# Fitting an antibody to a sigma-70 region 4 protein

How does an antibody grip a surface that mixes charges, amides and oily side chains? Covering the oily parts is favorable, but every polar group taken out of water needs a new partner. That is the problem posed by this site on an RNA polymerase sigma-70 region 4 domain-containing protein from Bacillaceae.

Target: MEGISKFEKDYPLETPEGVYALFVDYDHVKSSAYDKTDFDAVDLLIDFDKACSKVCKTERQGTAIYLVFTKHLTQREAAERMGISQQAIHQLIWNVINKVSQYYRSSMHSVNGGFKA

Starting antibody Fv: VH: DVQLQESGPSLVKPSQTLSLTCSVTGDEISSRIWSWIRKFPGNRLEYMGFVVPRKPLIYNPSLKSRISITRDTSKNQYYLDLNSVTTEDTATYYCANFPKGYWGQGTLVTVSA VL: DIVLTQSPATLSVTPGNSVSLSCRASQSIDWGLHWYQQKSHESPRLLIKYIDELESGIPSRFSGSGSGTDFTLSINSVETEDFGMYFCQQSYQFPFTFGGGTKLEIK

Here is the predicted structure of the unmutated complex.
């Protein structure tokens, strides 16, 4: 039986590196999870999508994430399509990555530090 | 009990490829994020890049696509290749694992004619 | 790239006294600031992650604080084993970067 500790090992979502890793691996994890009926992986993806939707406050953030991680454009290509600088794309995606990691880190502290109202 | 150990040549000639190995014991590299970090003379540290479980790595742009990080899960090792080295690549090279904070002992690589 | 500036470059202290080491970021880095110790002839060791989370096995005399761009590592009652280099590191925006270090040495 595979549990939460496997997902923490594979994708430490409390870290920016782990969040980046899941963004990059998303399609692989999704395809594998449904092909093998891996409900723990499906639950991971549902929770990750929820976290992403909570932290993406602007349409530009969502568009940048979509172009880079779903459409697999380079940051330069995404910047051209959005009419902004490559540096702006870089900031948009890393801001989202860090906010998602903070979401998971806050959830970990909430559980470890006791009950919240 | 995770241990990381770097190995490879201590001297590399300019224009050649620097190739290092990180051997990991106490954990499986297939399910973790692994990094290469180097320390230049004068105590400047540079985060070179990291590799994710099943995907290609992300590089520090300062390395101008000269860098490649690969792995061999059957040997529980991951590797650094740095192409077209110059004397400015002389440094102590560390393999590392974040978020658990494990680092190898480091290996000094000197680039000299 | 986000620049981390550490001060002082060198800090001399008598064991038993307390010290504070500064790290200043060139832009806000949220919670993405970590502290490492590197003693002579050793690899770096993670002390504190995410500003103030003490890593397992690190003595409680170490603590971290700060927000935004200004961060501090505090060592309460320095022990002889604490002498060495201290680096801050940001993981807010890739490439992740390190500060230039503060050398903690015996008076």
């Amino acid at each position: 039986m595979e549990g939460i500790s496997k997902f923490e090992k594979d994708y430490p979502l409390e870290t920016p590196e782990g969040v980046y890793a899941l963004f990059v691996d998303y399609d692989h994890v999704k395809s594998s999870a449904y092909d093998k009926t891996d409900f723990d992986a499906v639950d991971l993806l549902i929770d990750f999508d929820k976290a992403c939707s909570k932290v993406c406050k602007t349409e530009r953030q969502g568009t940048a994430i979509y172009l880079v991680f779903t459409k697999h454009l380079t940051q330069r290509e995404a910047a051209e399509r959005m009419g902004i600088s490559q540096q702006a794309i870089h900031q948009l995606i890393w801001n989202v990555i860090n906010k998602v990691s903070q979401y998971y880190r806050s959830s970990m502290h909430s559980v470890n530090g006791g009950f919240k109202a | 009990d995770v241990q990381l150990q770097e190995s490879g040549p201590s001297l590399v000639k300019p224009s050649q490829t620097l190739s290092l190995t990180c051997s990991v014991t106490g954990d499986e590299i297939s399910s973790r994020i692994w990094s290469w970090i180097r320390k230049f003379p004068g105590n400047r540290l540079e985060y070179m890049g990291f590799v994710v479980p099943r995907k290609p790595l992300i590089y520090n742009p300062s390395l101008k696509s000269r860098i490649s990080i690969t792995r061999d899960t059957s040997k529980n090792q991951y590797y650094l290749d740095l192409n077209s080295v110059t004397t400015e690549d002389t440094a102590t090279y560390y393999c590392a694992n974040f978020p658990k904070g494990y680092w190898g002992q480091g290996t000094l690589v000197t680039v000299s004619a | 790239d986000i620049v981390l500036t550490q001060s002082p470059a060198t800090l001399s202290v008598t064991p038993g006294n307390s010290v504070s080491l500064s790290c200043r970021a060139s832009q806000s880095i949220d919670w993405g600031l970590h502290w490492y110790q590197q003693k002579s002839h050793e690899s770096p060791r993670l002390l504190i992650k995410y500003i103030d989370e003490l890593e397992s096995g690190i003595p409680s005399r170490f603590s971290g604080s700060g927000s935004g761009t200004d961060f501090t590592l505090s060592i309460n009652s320095v022990e002889t084993e604490d002498f060495g280099m201290y680096f801050c590191q940001q993981s807010y925006q890739f490439p992740f970067t390190f500060g230039g270090g503060t050398k903690l040495e015996i008076k």

All structures here are computed, and every verdict on binding is a prediction from the modeled interface, not a measurement. Antibody residues are marked VH (heavy chain) or VL (light chain), and unmarked residues belong to the target. Numbering is sequential along each chain.

## Step 1: VH 54

Q: What happens on changing VH arginine 54 to asparagine, in the CDR-H2 loop?

A: The mutant underperforms the starting design in silico. The arginine rests against the target's His28, whereas the mutant cannot be placed reliably. Lost reach or charge may be responsible.

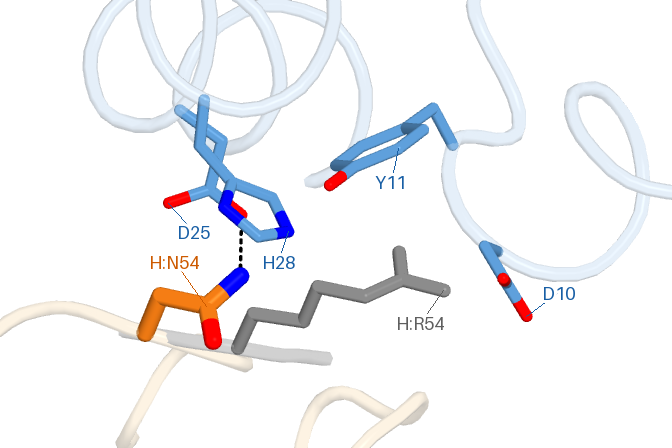
VH arginine 54 (gray) to asparagine (orange), with target Asp10, Tyr11, Asp25 and His28 in blue. Each close-up shows one of several predicted models, with close polar atoms joined by dashes; the text goes by what most predictions agree on, which may be fewer bonds.

## Step 2: VH 32

Q: How does VH arginine 32 to glycine fare in CDR-H1?

A: It outperforms the start in silico and is kept. The arginine only grazes Lys9, while the glycine's backbone hydrogen-bonds to Asp10. Removing a bulky positive group beside a lysine plausibly lets the main chain engage.

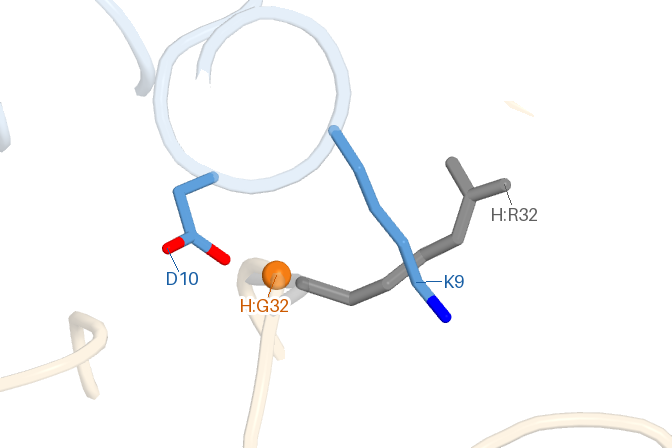
VH arginine 32 to glycine, with target Lys9 and Asp10.

## Step 3: VH 54 and VL 92

Q: What about VH arginine 54 to histidine with VL tyrosine 92 to serine, in CDR-L3?

A: In silico, the pair underperforms the best design so far by a wide margin. The arginine lies against Asp25 and hydrogen-bonds to His28, and the tyrosine bonds to Asn95 and leans on Asn98. Shorter replacements may miss these partners, but there is no dependable mutant structure to check.

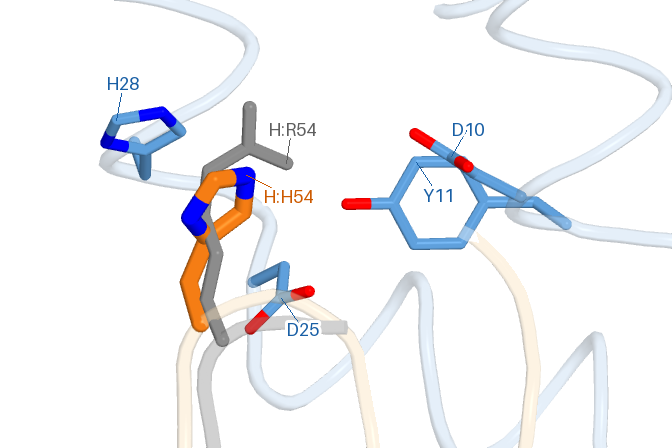
VH arginine 54 to histidine, with target Asp10, Tyr11, Asp25 and His28.

## Step 4: VH 32 and 53

Q: What comes of VH glycine 32 to phenylalanine plus VH proline 53 to tyrosine?

A: This design underperforms in silico. VH Phe32 trades the backbone bond to Asp10 for one to Lys9, and VH Tyr53 keeps the proline's contact with Asp10 but not Tyr11. Elsewhere, a hydrogen bond to Gln102 appears while contacts with Asp25 and His109 disappear, suggesting that the added rings shift the fit.

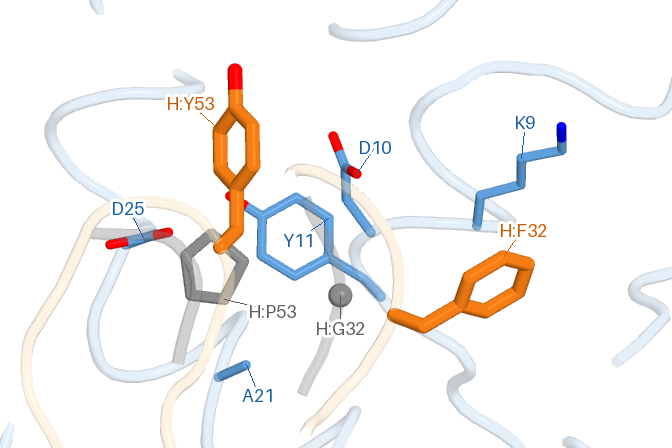
VH glycine 32 to phenylalanine and proline 53 to tyrosine, with target Lys9, Asp10 and Tyr11.

## Step 5: VH 99

Q: How does CDR-H3 respond to VH proline 99 to glycine?

A: The result is roughly a tie in silico, and proline stays. Its packing against Thr15 gives way to a faint touch on Glu17, and VL Phe96 loses contact with Glu17. The contacts do not explain why these losses cost so little.

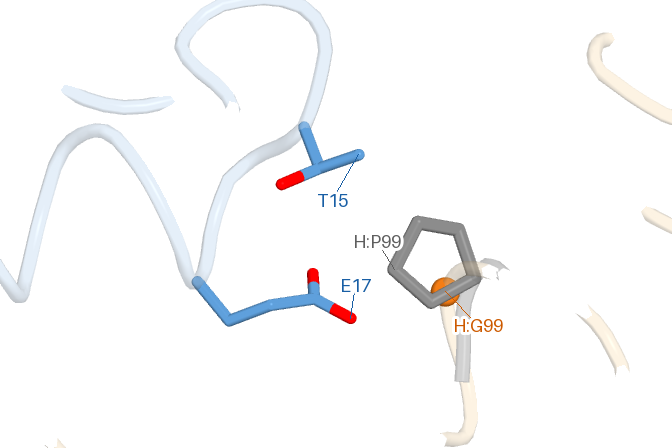
VH proline 99 to glycine, with target Thr15 and Glu17.

## Step 6: VH 28 and 33

Q: In CDR-H1, what follows from VH glutamate 28 to lysine and VH isoleucine 33 to tryptophan?

A: The combination underperforms badly in silico. The glutamate hardly reaches Lys9, but the isoleucine nestles against Pro12 and Glu17. With the mutant's placement uncertain, crowding by tryptophan and repulsion between lysines are both only possibilities.

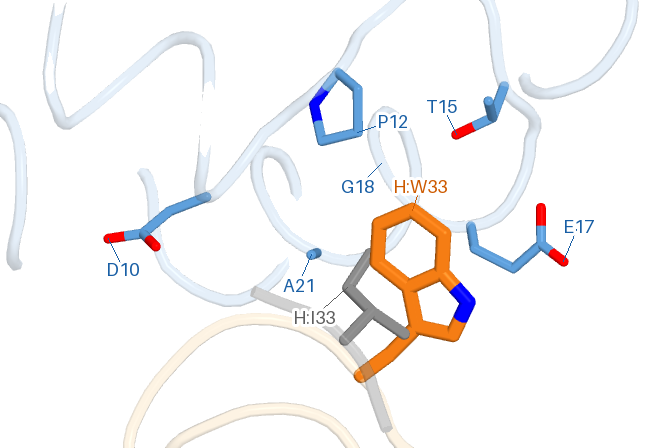
VH isoleucine 33 to tryptophan, with target Pro12, Thr15, Glu17 and Ala21.

## Step 7: VH 28 and 98

Q: And VH glutamate 28 to glutamine with VH phenylalanine 98 to tryptophan, in CDR-H3?

A: Together they underperform in silico. The tryptophan presses on Thr15 and Glu17, where phenylalanine only skims Glu17, but VH Gln28 and VH Ser31 lose touch with Lys9. Covering a carboxylate with a large ring may cost more than the packing returns.

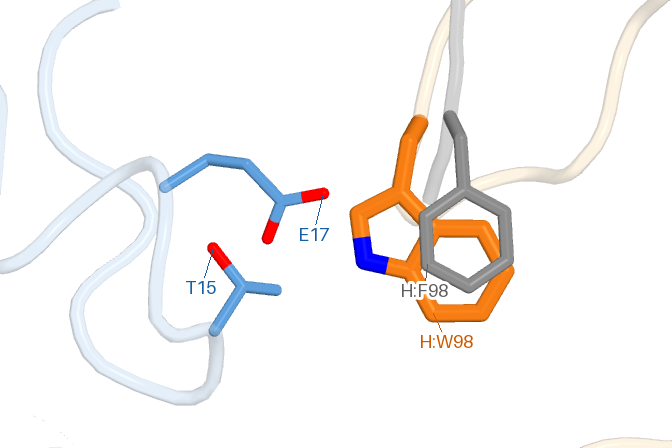
VH phenylalanine 98 to tryptophan, with target Thr15 and Glu17.

## Step 8: VH 28 and VL 93

Q: What is the effect of VH glutamate 28 to serine alongside VL glutamine 93 to asparagine?

A: The variant underperforms in silico. VH Ser31 and the backbone of VH Ser28 gain hydrogen bonds to Lys9, but the shorter CDR-L3 amide gives up close packing against His90 and Trp94. Either mutation could be responsible.

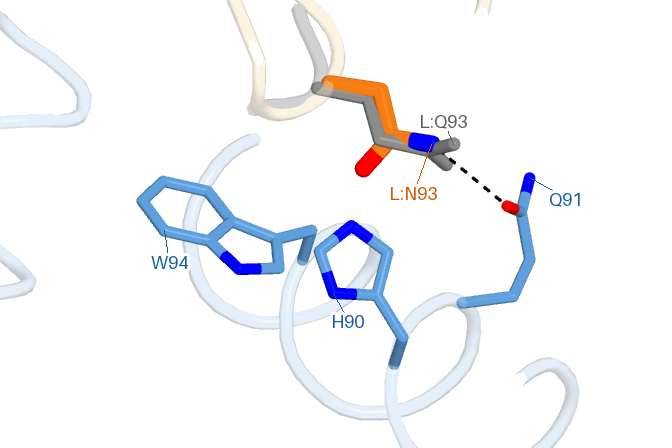
VL glutamine 93 to asparagine, with target His90, Gln91 and Trp94.

## Step 9: VH 54

Q: How does VH arginine 54 to leucine compare?

A: Leucine underperforms in silico. It still sits against Asp25 and His28 and adds a backbone bond to Asp25, but the hydrogen bond to His28 goes, as does VH Ser31's contact with Lys9. Packing alone seems insufficient for this side chain.

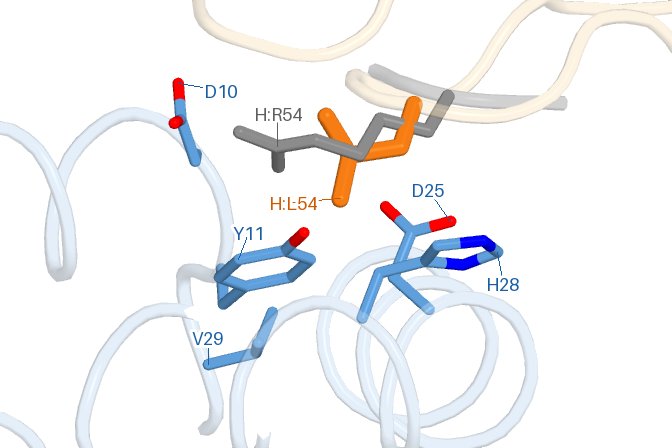
VH arginine 54 to leucine, with target Asp25, His28 and Val29.

## Step 10: VH 98

Q: What does VH phenylalanine 98 to threonine do?

A: It far outperforms the best design so far in silico and is carried forward. Both residues merely brush Glu17, and the only new contact is VH Lys55 against Asp25, too little to explain the gain. A small hydroxyl-bearing side chain may be a better neighbor for the carboxylate than a ring.

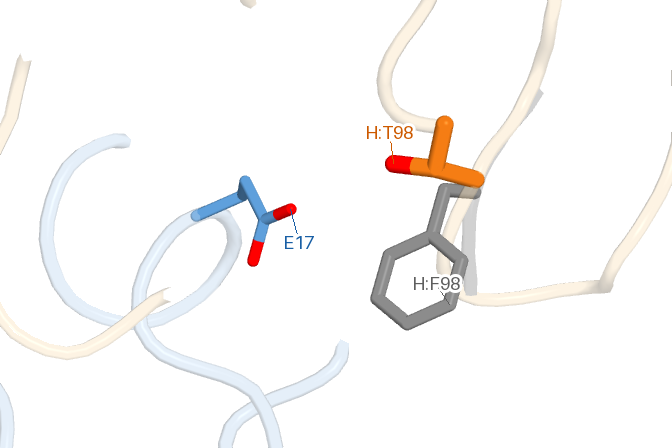
VH phenylalanine 98 to threonine, with target Glu17.

## Step 11: VH 52 and VL 31

Q: What about VH valine 52 to threonine with VL tryptophan 31 to aspartate, in CDR-L1?

A: The pair outperforms the best design so far in silico, and both are kept. Where tryptophan simply rests on Gln102, aspartate also hydrogen-bonds to it and forms a salt bridge with Arg105. VL Asp30 bonds to Gln102 too.

VH Thr52 keeps Ala21 but releases Tyr20. Nearby, VH Arg54 gains a salt bridge with Asp25, while VH Lys55 leaves Val24 and Asp25. Better charge pairing is a likely reason for the gain, though neither mutation is tested alone.

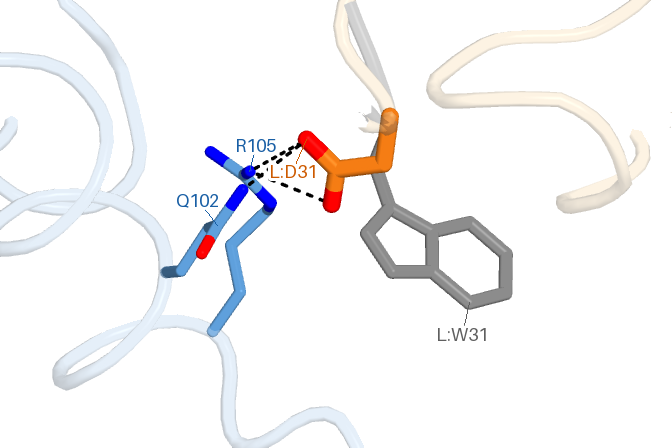
VL tryptophan 31 to aspartate, with target Gln102 and Arg105.

## Step 12: VH 98 and VL 92

Q: How do VH threonine 98 to aspartate and VL tyrosine 92 to asparagine fare?

A: They underperform heavily in silico. The aspartate brings a negative charge close to Glu17, probably causing repulsion that threonine avoids. VL Asn92 retains the backbone bond to Asn98 but loses the tyrosine's packing there and its bond to Asn95. The salt bridge to Asp25 also goes.

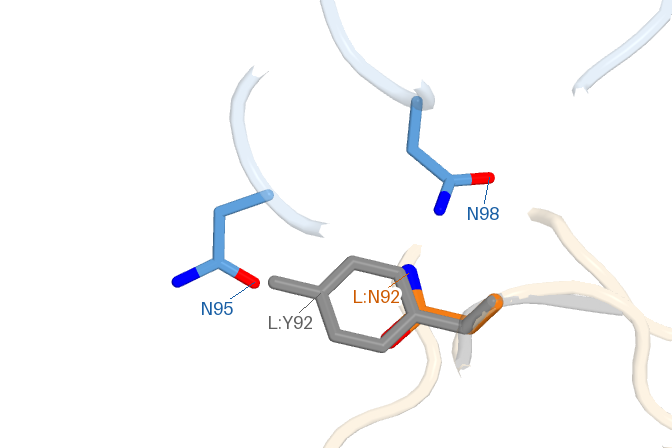
VL tyrosine 92 to asparagine, with target Asn95 and Asn98.

## Step 13: VH 54 and 58

Q: What happens with VH arginine 54 to lysine and VH isoleucine 58 to phenylalanine?

A: In silico, this CDR-H2 variant underperforms. Lysine keeps the charge and packing and bonds to Asp25 through its backbone, yet lacks arginine's salt bridge and His28 hydrogen bond. Phenylalanine touches Tyr20, whereas isoleucine also reaches Trp94. Shape may matter even between chemically similar residues.

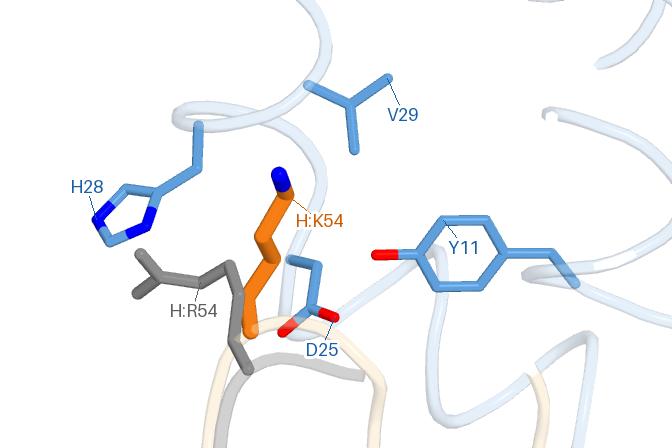
VH arginine 54 to lysine, with target Tyr11, Asp25, His28 and Val29.

## Step 14: VL 94 and 96

Q: In CDR-L3, what comes of VL phenylalanine 94 to tryptophan and VL phenylalanine 96 to arginine?

A: The double mutant underperforms in silico. Tryptophan adds packing against His90, and arginine forms a salt bridge with Glu17. However, both VL Arg96 and VL Gln93 lose contact with the target's Trp94, which may outweigh those gains.

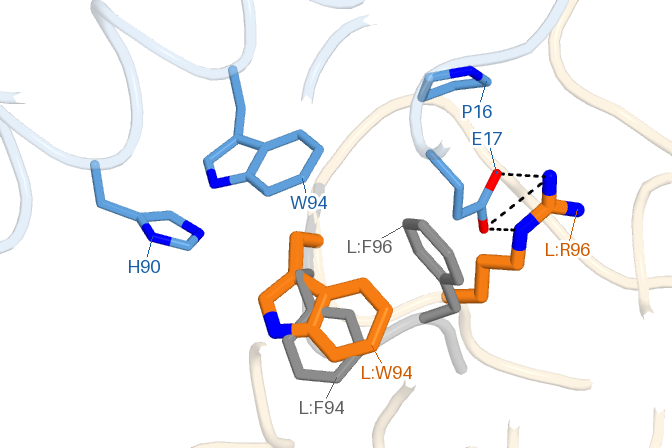
VL phenylalanine 94 to tryptophan and phenylalanine 96 to arginine, with target Pro16, Glu17, His90 and Trp94.

## Step 15: VL 31 and 92

Q: And VL aspartate 31 to tyrosine with VL tyrosine 92 to tryptophan?

A: These mutations underperform in silico. VL Tyr31 bonds to Gln102 and the Asn98 backbone but cannot form the salt bridge with Arg105. VL Trp92 holds Asn98 but drops the bond to Asn95. Larger rings apparently do not repay the lost polar pairings.

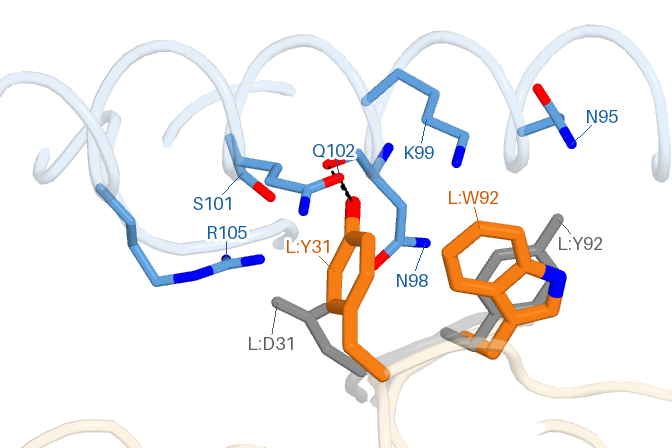
VL aspartate 31 to tyrosine and tyrosine 92 to tryptophan, with target Asn95, Asn98, Gln102 and Arg105.

## Step 16: VH 56 and VL 93

Q: What follows from VH proline 56 to asparagine with VL glutamine 93 to asparagine?

A: This pairing outperforms the best design so far in silico, and both are kept. The proline has no lasting contact, whereas VH Asn56 lies against Val24 and hydrogen-bonds to its backbone and to Asp25. VH Arg54 exchanges its Asp25 salt bridge for a backbone bond, and VL Asn93 swaps packing on His90 and Trp94 for a hydrogen bond to His90.

The same VL mutation is part of the losing pair in step 8. That hints at a contribution from VH Asn56, but neither step isolates it.

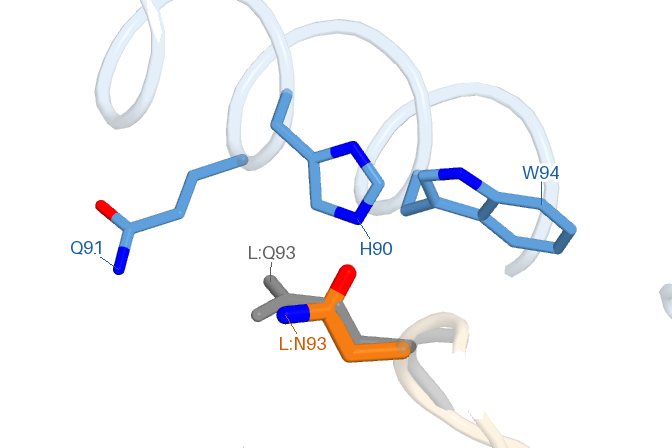
VL glutamine 93 to asparagine, with target His90, Gln91 and Trp94.

## What this target wants

The best design overall comes from step 16: VH: DVQLQESGPSLVKPSQTLSLTCSVTGDEISSGIWSWIRKFPGNRLEYMGFVTPRKNLIYNPSLKSRISITRDTSKNQYYLDLNSVTTEDTATYYCANTPKGYWGQGTLVTVSA VL: DIVLTQSPATLSVTPGNSVSLSCRASQSIDDGLHWYQQKSHESPRLLIKYIDELESGIPSRFSGSGSGTDFTLSINSVETEDFGMYFCQQSYNFPFTFGGGTKLEIK

It carries VH Gly32, Thr52, Asn56 and Thr98, plus VL Asp31 and Asn93. It far outperforms the start in silico, with a confidently predicted interface.

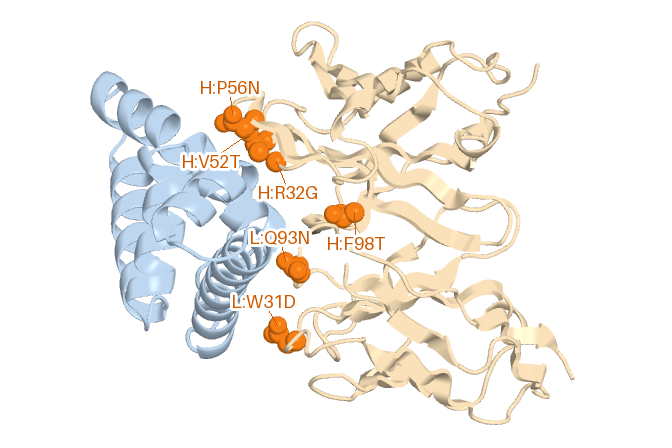
The final complex, with the target pale blue, the antibody pale orange and side chains that differ from the start as orange spheres.

Along the acidic stretch, the predictions favor well-placed hydrogen bonds. Glycine at VH 32 offers its backbone to Asp10, and a small, neutral threonine at VH 98 bonds to Glu17 in the final model. Around Asp25 and His28, they favor arginine at VH 54, flanked by polar side chains at VH 52 and 56.

Hydrophobic packing persists in the middle, with VH Ile33 on Pro12, VH Phe50 and VH Ile58 on Tyr20, and VL Phe94 and VL Phe96 on the target's Trp94. Beyond that, the favored design has an amide at VL 93 for His90, tyrosine at VL 92 for Asn95 and Asn98, and an acid at VL 31 for Gln102 and Arg105.

The predictions disfavor replacing VH Arg54 or keeping a ring at VH 98. Paired mutations also caution, less directly, against an acid at VH 98, large rings at VH 32, 33 and 53, and trading aromatic packing at VL 96 for a salt bridge.